# An antibody Fv against a Thiocystis violacea protein

A methionine on a target loop sits in the middle of this binding site, within reach of both antibody chains. The target is a segment of the uncharacterized 76.5 kDa protein in the phbC 3' region of Thiocystis violacea, and the binder is an antibody Fv.

Target sequence: RILILEQDASHAKKIASLLATIGMETLVVDDPMKILARMQAFRPNLVLMDLYLPGATGSELTTIIRDHDDFYGIPILFLSQEADLDKQLAALKAGGDGFIKKPVSREALIAAVEYRM

Starting design: VH: EVQLVESGGGLVQPGGSLRLSCTASGFTVSSNYMSWVRQAPGKGLEYIGYIYSGGFTDYASWANGRFTISKDNTKNTVDLQMNSLRAEDTAVYYCARDKFGYFYAFDIWGQGTLVTVSS VL: ALVMTQSPSSLSASVGDRVTITCQASQLISSYLAWYQQKPGKVPKLLIYAASTLQSGVPSRFSGSGYGTDFTLTISSLQPEDVATYYCQQSYSLPPEYTFGGGTKVEIK

Co-folded model of the target and the binder:
């Protein structure tokens, strides 16, 4: 069960379709304000998160999740175009478990998701 | 300098309508969550709802159906449309900026605009 | 619905006194709690977020503590400019269902 936060709806659908081909159930969250409500209802095993979202950053959302009694241990994997290593490291310091730079191949994305599950 | 200024408050009769406006400066409403909160005279704070960059809104259950939040990115404003007003809606209405980095706390508040619902 | 019970509703203290305000949630809220100061005739000001993190520019005499259901705002040495009403706010009962405490009015004797 994979929760997806991606600012580009078209790309989010592509990721969801790709993960479905390997039997993963996915939920795309289109309003970051709703992340905790969606996590309560969906009970994800992993969160796949863009670093930059309108009105929020993946780092901010990660800090919120890590402080939650029920969700603090869920793996968080960033998927972002951010190339600046310092910004990537800051995201991991906020509590993320990995960072994948876009663009990413089908195989690399699947491998990264499976490794953290 | 980051600032929010509400306007449009005033006296309105029960059953009436009123539109409040909140003008942001120093940041863009399009890139932030913007919320409305009210405070009845001598009472505490009560959350109304928010608007997101994509135009999505959500409201506290007591406000749903009567209050509508909208925005104008070109004017950098957020509006609160209030319909079917009642005496218990008498309050100072604040707009505020939501921050995820502050665990959904409101870091910037406007000065508020008073709405009085009275015959 | 999640209820925030704040106490006392008011207090009077002398300059230099240690002041303690409590906020109790009706269910677990982790550390999803903020404290606001509202001076007479002014807008609310964020003091503390995430239960214990001091907002930039807030004097160090303010501190927050607690986790779960019981939270405390402490003013280590009350100053004349601290006359205000203080509010807690939970953000655990997912937007848009935020709730605020009823407030604590702090006055100087």
């Amino acid at each position: 069960r994979i929760l997806i936060l991606e600012q580009d709806a078209s790309h989010a659908k592509k990721i969801a379709s790709l993960l479905a081909t390997i039997g993963m159930e996915t939920l795309v969250v289109d309003d970051p304000m709703k992340i905790l409500a969606r996590m309560q209802a969906f009970r994800p095993n992993l969160v796949l998160m863009d670093l930059y979202l309108p009105g929020a950053t993946g780092s901010e959302l990660t800090t919120i999740i890590r402080d939650h009694d029920d969700f603090y241990g869920i793996p968080i994997l960033f998927l972002s175009q951010e190339a600046d290593l310092d910004k990537q490291l800051a995201a991991l310091k906020a509590g993320g478990d990995g960072f994948i730079k876009k663009p990413v191949s089908r195989e690399a994305l699947i491998a990264a998701v499976e490794y953290r599950m | 300098e980051v600032q929010l200024v509400e306007s449009g408050g005033g006296l309105v009769q029960p059953g009436g309508s009123l539109r409040l406006s909140c003008t942001a400066s120093g940041f863009t409403v399009s890139s932030n969550y913007m919320s409305w909160v009210r405070q009845a005279p001598g009472k505490g704070l009560e959350y109304i709802g928010y608007i997101y960059s994509g135009g999505f809104t959500d409201y506290a259950s007591w406000a749903n159906g009567r209050f509508t939040i909208s925005k104008d990115n070109t004017k950098n404003t957020v509006d609160l449309q209030m319909n079917s007003l009642r005496a218990e809606d008498t309050a100072v209405y604040y707009c505020a900026r939501d921050k995820f980095g502050y665990f959904y706390a409101f870091d910037i508040w406007g000065q508020g605009t008073l709405v009085t619902v009275s015959s | 619905a999640l209820v925030m019970t704040q106490s006392p509703s008011s207090l009077s203290a002398s300059v230099g006194d240690r002041v303690t305000i409590t906020c109790q949630a009706s269910q677990l809220i982790s550390s999803y709690l903020a404290w606001y100061q509202q001076k007479p005739g002014k807008v609310p000001k964020l003091l503390i977020y995430a239960a214990s993190t001091l907002q930039s520019g807030v004097p160090s005499r303010f501190s927050g503590s607690g986790y779960g259901t019981d939270f405390t705002l402490t003013i280590s040495s009350l100053q004349p400019e601290d006359v205000a009403t203080y509010y807690c706010q939970q953000s655990y009962s997912l937007p848009p269902e935020y709730t605020f405490g009823g407030g604590t009015k702090v006055e100087i004797k």

The structures and binding effects described here are all computed, not measured. Numbering runs sequentially along each chain, and binder residues are labelled heavy or light.

In the starting model, that methionine, target Met33, is surrounded by heavy Tyr33, Tyr50, Phe100 and Tyr104 and by light Pro95. The heavy chain also reaches target Asp31 and the loop around target Gly55. The light chain lies against target Leu36, Ala37 and Ile64 and the stretch from target Asp67 to Asp69.

Each mutant carries one mutation and is compared with the reference, meaning the best design up to that point. The starting design is the first reference.

## CDR-H2 beside target Asp30 and Asp31

Mutating heavy phenylalanine 56 to alanine is predicted to leave binding about the same. The phenylalanine ring rests against target Asp30, whereas alanine makes no lasting contact. Hydrogen bonds from heavy Ser31 and Tyr52 to the backbone of target Gly55 and Pro54, respectively, also disappear. The ring seems to offer little net benefit, and the reference stays as it is.

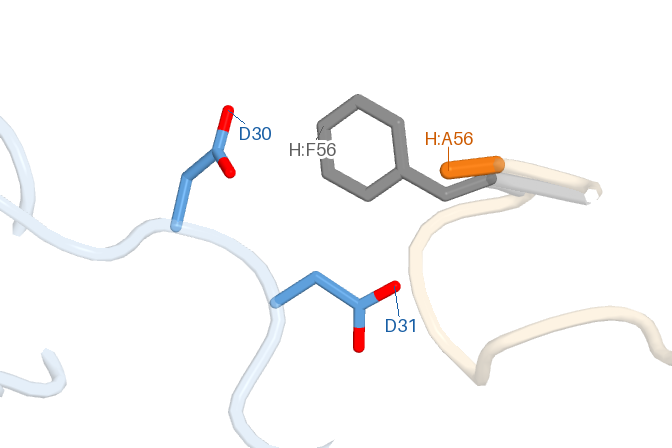
Heavy phenylalanine 56 to alanine, with the old side chain in gray, the new one in orange, and target Asp30 and Asp31 in blue. In every panel, a dashed line is a polar contact in that particular model; the text goes by what most predictions agree on, which may be fewer bonds.

Changing heavy phenylalanine 56 to serine is predicted to strengthen binding greatly. The contact moves from target Asp30 to Asp31, which the serine both touches and hydrogen-bonds. Elsewhere, light Ser30 settles against target Asp67, while the salt bridge between heavy Asp58 and target Lys34 is among the contacts lost. Since alanine also removes the ring but brings no gain, the likely advantage is a small hydroxyl donor beside a carboxylate. This mutant becomes the reference.

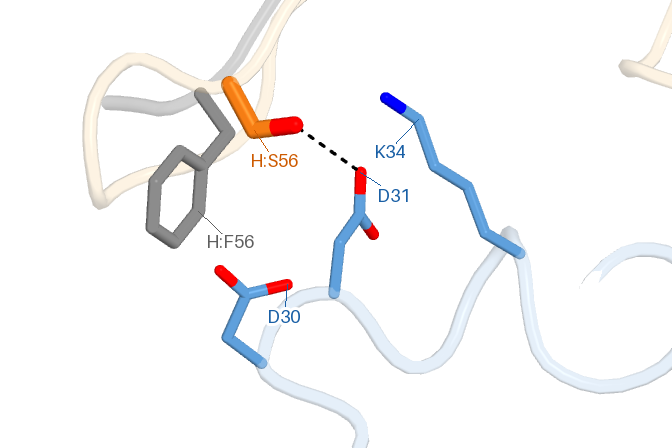
Heavy phenylalanine 56 to serine, shown with target Asp30, Asp31 and Lys34.

## CDR-H3 at the nonpolar patch and CDR-L1 at the acidic edge

With heavy phenylalanine 100 to methionine, in CDR-H3, predicted binding is essentially unchanged. The reference ring lies in a largely nonpolar patch formed by target Pro32, Met33, Gly55, Ala56 and Leu61, and methionine keeps all of these contacts except Gly55. Heavy Tyr104 also gains contact with target Ile64. A flexible hydrophobic side chain can apparently stand in for the ring, but the reference keeps phenylalanine.

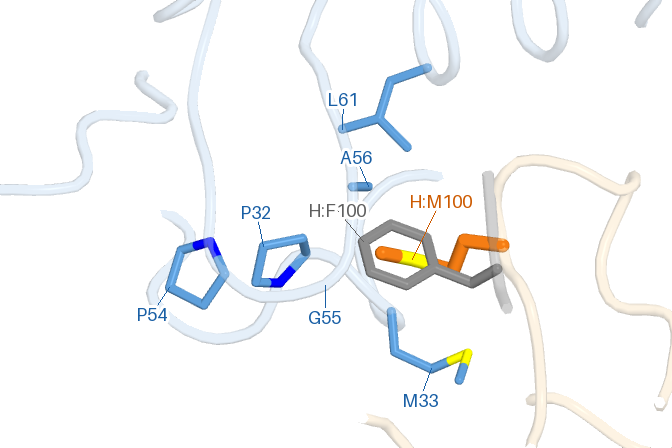
Heavy phenylalanine 100 to methionine, among target Pro32, Met33, Pro54, Gly55, Ala56 and Leu61.

The mutation of heavy phenylalanine 100 to tyrosine is predicted to weaken binding. The side chain gives up the nonpolar patch for target Glu60, and the binder shifts on the target. Heavy Tyr102 picks up target Pro32, but heavy Phe103 loses target Thr63 and Asp67. A plausible reading is that the patch accommodates a hydroxyl at the ring's tip poorly, since burying one without a partner is costly. The mutation is dropped.

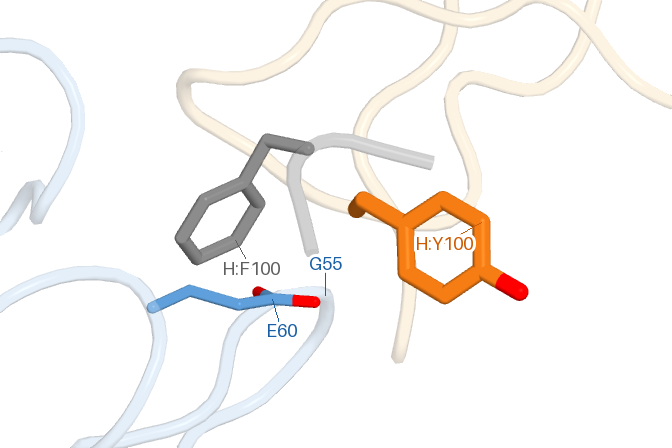
Heavy phenylalanine 100 to tyrosine near target Gly55 and Glu60, with the old binder laid onto the new pose.

In CDR-L1, light serine 30 to tyrosine is predicted to weaken binding sharply. Serine sits against target Asp67, while the much larger tyrosine only grazes target Asp67 and Asp69. The effects reach the heavy chain, which gains backbone hydrogen bonds to target Gly55 even as heavy Phe100 loses target Pro32 and Met33. The ring may fit this acidic edge badly enough to disturb the central packing. The reference retains serine.

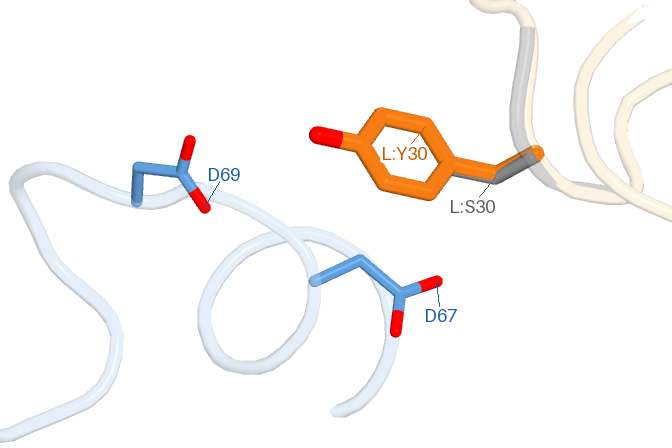
Light serine 30 to tyrosine beside target Asp67 and Asp69, with the old binder superimposed on the new pose.

Back in CDR-H3, heavy phenylalanine 100 to tryptophan is predicted to strengthen binding. Tryptophan keeps every contact of the phenylalanine, extends to target Leu53 and forms a hydrogen bond to the backbone of target Pro54. Heavy Tyr104 gains target Ile64, though it does so in the methionine mutant too, without an overall benefit. The indole probably suits the patch because it combines a broader nonpolar face with an NH that, unlike the tyrosine hydroxyl, finds a backbone partner. Heavy Trp100 joins heavy Ser56 in the reference.

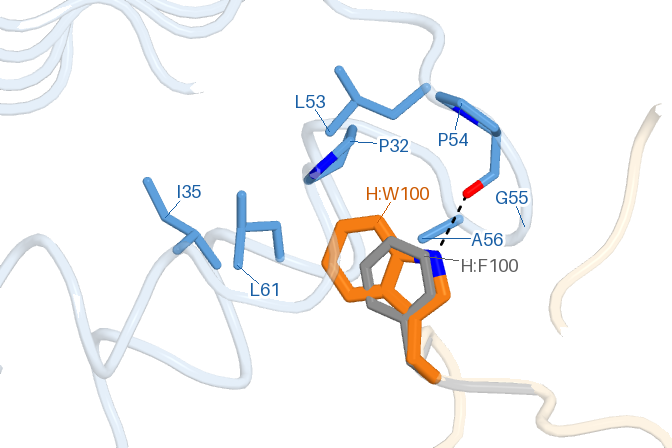
Heavy phenylalanine 100 to tryptophan, with target Pro32, Ile35, Leu53, Pro54, Gly55, Ala56 and Leu61.

## The light-chain loops and CDR-H3 along the target helices

Mutating light leucine 94 to phenylalanine, in CDR-L3, is predicted to weaken binding substantially. Leucine lies along a helix, touching target Leu36, Ala37 and Gln40. Phenylalanine keeps target Leu36 but otherwise turns to target Met33, Ile35 and Ile64. Although some heavy-chain contacts are gained, heavy Trp100 loses target Leu53 and its bond to target Pro54, and heavy Phe103 loses target Ile64. The larger ring appears to compete with CDR-H3 for the middle of the site, and leucine stays.

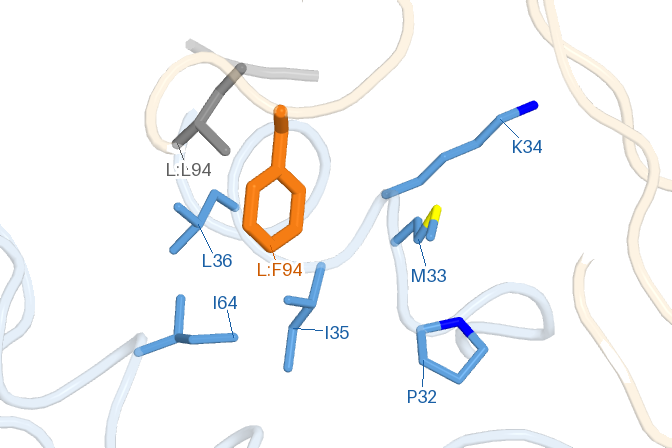
Light leucine 94 to phenylalanine with target Pro32 through Leu36 and Ile64, the old binder overlaid on the new pose.

A large predicted weakening of binding follows from light leucine 28 to arginine, in CDR-L1. Leucine touches target Asp69, whereas arginine hydrogen-bonds to the backbone of target Asp67 and forms no salt bridge with either aspartate. The binder moves, and heavy Trp100 loses target Pro32 and Leu53. Opposite charge alone seems insufficient here, perhaps because the side chain is too long to meet the carboxylates from this position. The reference is unchanged.

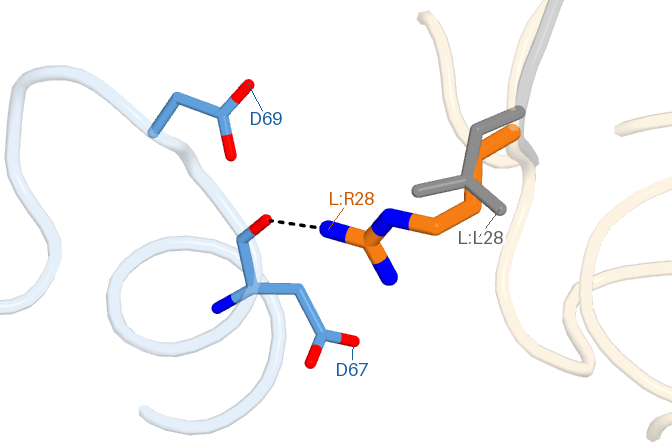
Light leucine 28 to arginine near target Asp67 and Asp69, with the old binder laid onto the new pose.

Changing heavy phenylalanine 103 to tyrosine, in CDR-H3, is predicted to weaken binding. The ring still lies on the helix bearing target Thr63, Ile64 and Asp67, and it adds hydrogen bonds to the Thr63 backbone and to Asp67. However, light Ser30 loses its packing against that aspartate, light Ser31 loses its backbone hydrogen bond to it, and heavy Tyr104 parts from target Ile64. The new hydroxyl may compete for a residue that the light chain already engages. Phenylalanine is retained.

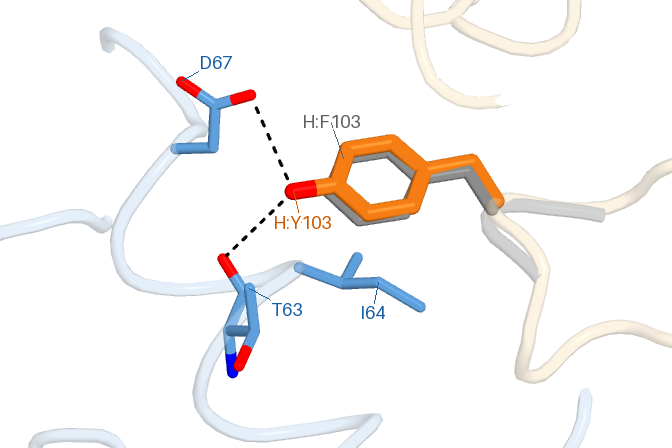
Heavy phenylalanine 103 to tyrosine, shown with target Thr63, Ile64 and Asp67.

## CDR-H2 and CDR-L1 on the polar flanks

Heavy tyrosine 50 to histidine, in CDR-H2, is predicted to weaken binding severely. The tyrosine hydrogen-bonds to target Asp31 while lying against target Met33. The mutant cannot be placed reliably on the target, so there are no new contacts to interpret. Histidine is shorter and more polar and may be unable to fill both roles, but that is conjecture. The reference keeps tyrosine.

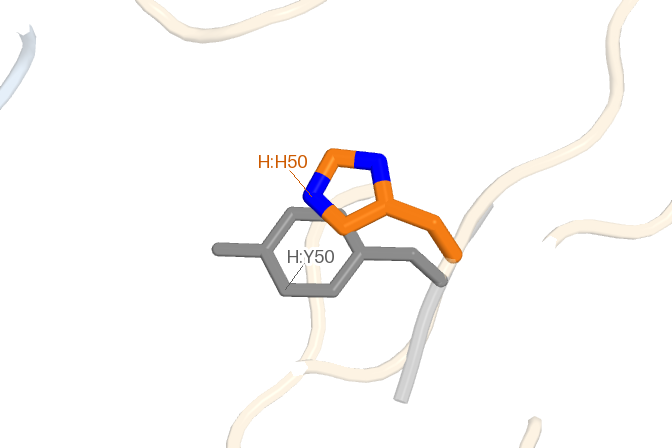
Heavy tyrosine 50 to histidine, with the old binder overlaid on the new pose.

For light leucine 28 to serine, the prediction is a slight strengthening of binding. A nonpolar contact with target Asp69 becomes a hydrogen bond to the same residue, and the rest of the interface holds steady. A short hydroxyl side chain probably matches this carboxylate a little better than leucine does, without the rearrangement seen with arginine. Light Ser28 is carried forward into the reference.

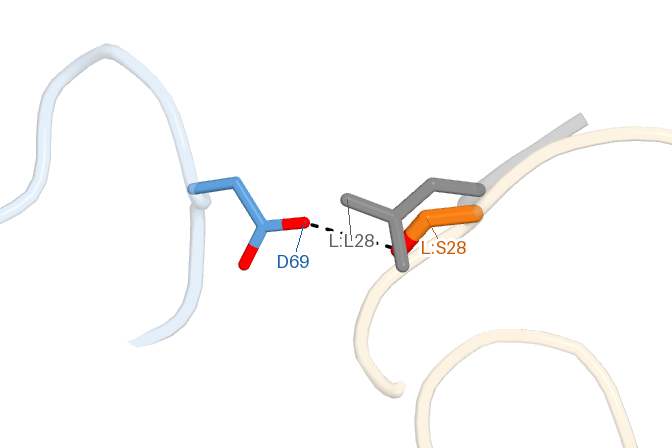
Light leucine 28 to serine, beside target Asp69.

Mutating heavy threonine 57 to tryptophan, in CDR-H2, makes no appreciable difference to predicted binding. Threonine only brushes target Lys34, and the mutant hydrogen-bonds to that lysine through its own backbone, with no packing from the indole. Heavy Trp100 gains contact with target Pro54, but heavy Ser56 loses its bond to target Asp31 and heavy Tyr33 its bond to the backbone of target Met33. Gains and losses may roughly cancel, and threonine stays.

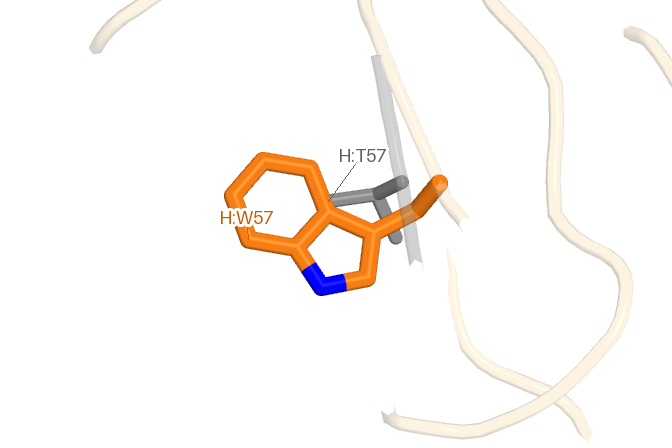
Heavy threonine 57 to tryptophan, with no target residue near enough to be drawn.

## CDR-L3 between target Met33 and Gln40

The mutation of light proline 95 to phenylalanine is predicted to weaken binding greatly. In the current reference, proline makes only glancing contact with target Ala37, while phenylalanine presses against target Met33. Despite some gains elsewhere, heavy Trp100 loses target Leu61, and heavy Gly101 and Tyr104 lose their bonds to the backbone of target Gly55 and Met33, respectively. The ring may crowd CDR-H3, and removing proline may also loosen the shape of CDR-L3. The mutant is set aside.

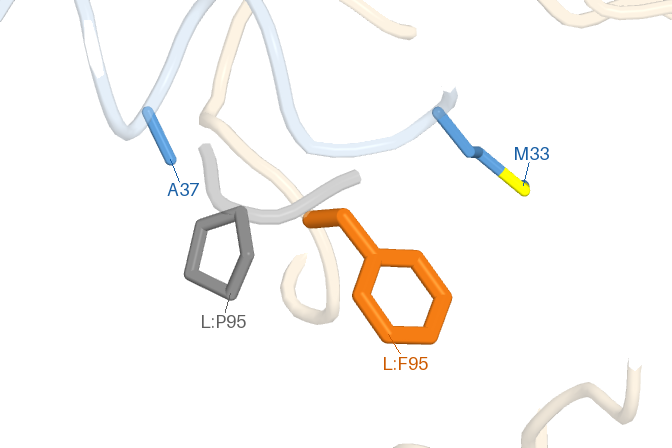
Light proline 95 to phenylalanine, shown with target Met33 and Ala37.

Changing light leucine 94 to tryptophan is predicted to weaken binding by a wide margin. Leucine fits against target Leu36, Ala37 and Gln40, but the tryptophan mutant yields no dependable model of the complex, so its contacts cannot explain the result. Together with the phenylalanine mutant, it suggests that this position has little room for a large aromatic side chain. Leucine remains in place.

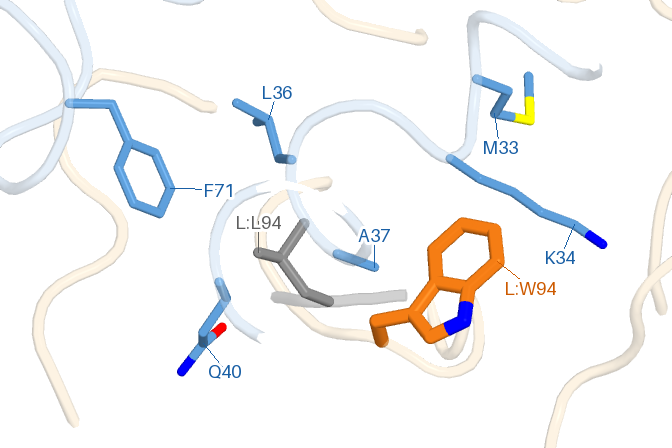
Light leucine 94 to tryptophan, with target Met33, Lys34, Leu36, Ala37, Gln40 and Phe71.

## The interface as a whole

The best design of the series combines heavy phenylalanine 56 to serine, heavy phenylalanine 100 to tryptophan and light leucine 28 to serine. It is predicted to bind far more strongly than the starting design, with moderate confidence in the modelled interface.

Final design: VH: EVQLVESGGGLVQPGGSLRLSCTASGFTVSSNYMSWVRQAPGKGLEYIGYIYSGGSTDYASWANGRFTISKDNTKNTVDLQMNSLRAEDTAVYYCARDKWGYFYAFDIWGQGTLVTVSS VL: ALVMTQSPSSLSASVGDRVTITCQASQSISSYLAWYQQKPGKVPKLLIYAASTLQSGVPSRFSGSGYGTDFTLTISSLQPEDVATYYCQQSYSLPPEYTFGGGTKVEIK

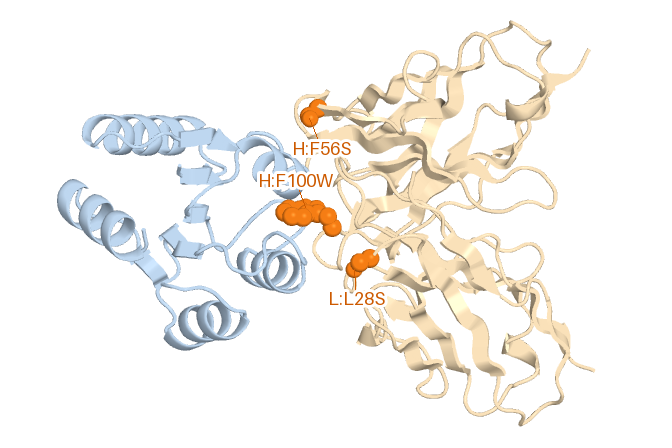
The whole final complex, with the target in pale blue, the binder in pale orange and the side chains that differ from the start as orange spheres.

The predictions favor a hydrophobic center around target Met33. Heavy position 100 does best with tryptophan, which covers the patch from target Pro32 to Leu61 and bonds to the backbone of target Pro54. Phenylalanine and methionine come next, about level with each other. Heavy Tyr50, bridging target Asp31 and Met33, is worth keeping, as are heavy Phe103 and light Leu94 on the helices and light Pro95 beside them. Heavy Tyr33 and Tyr104 and light Tyr32 also contribute modelled packing and hydrogen bonds, although no mutant tests them.

At the acidic flanks, the predictions favor small hydrogen-bond donors: serine at heavy position 56 for target Asp31, at light position 30 for target Asp67 and, by a slight margin, at light position 28 for target Asp69. They argue against large aromatics at light positions 30, 94 and 95, arginine at light position 28, histidine at heavy position 50 and tyrosine at heavy positions 100 and 103. A new contact is best judged by what it displaces, especially from the packing of CDR-H3.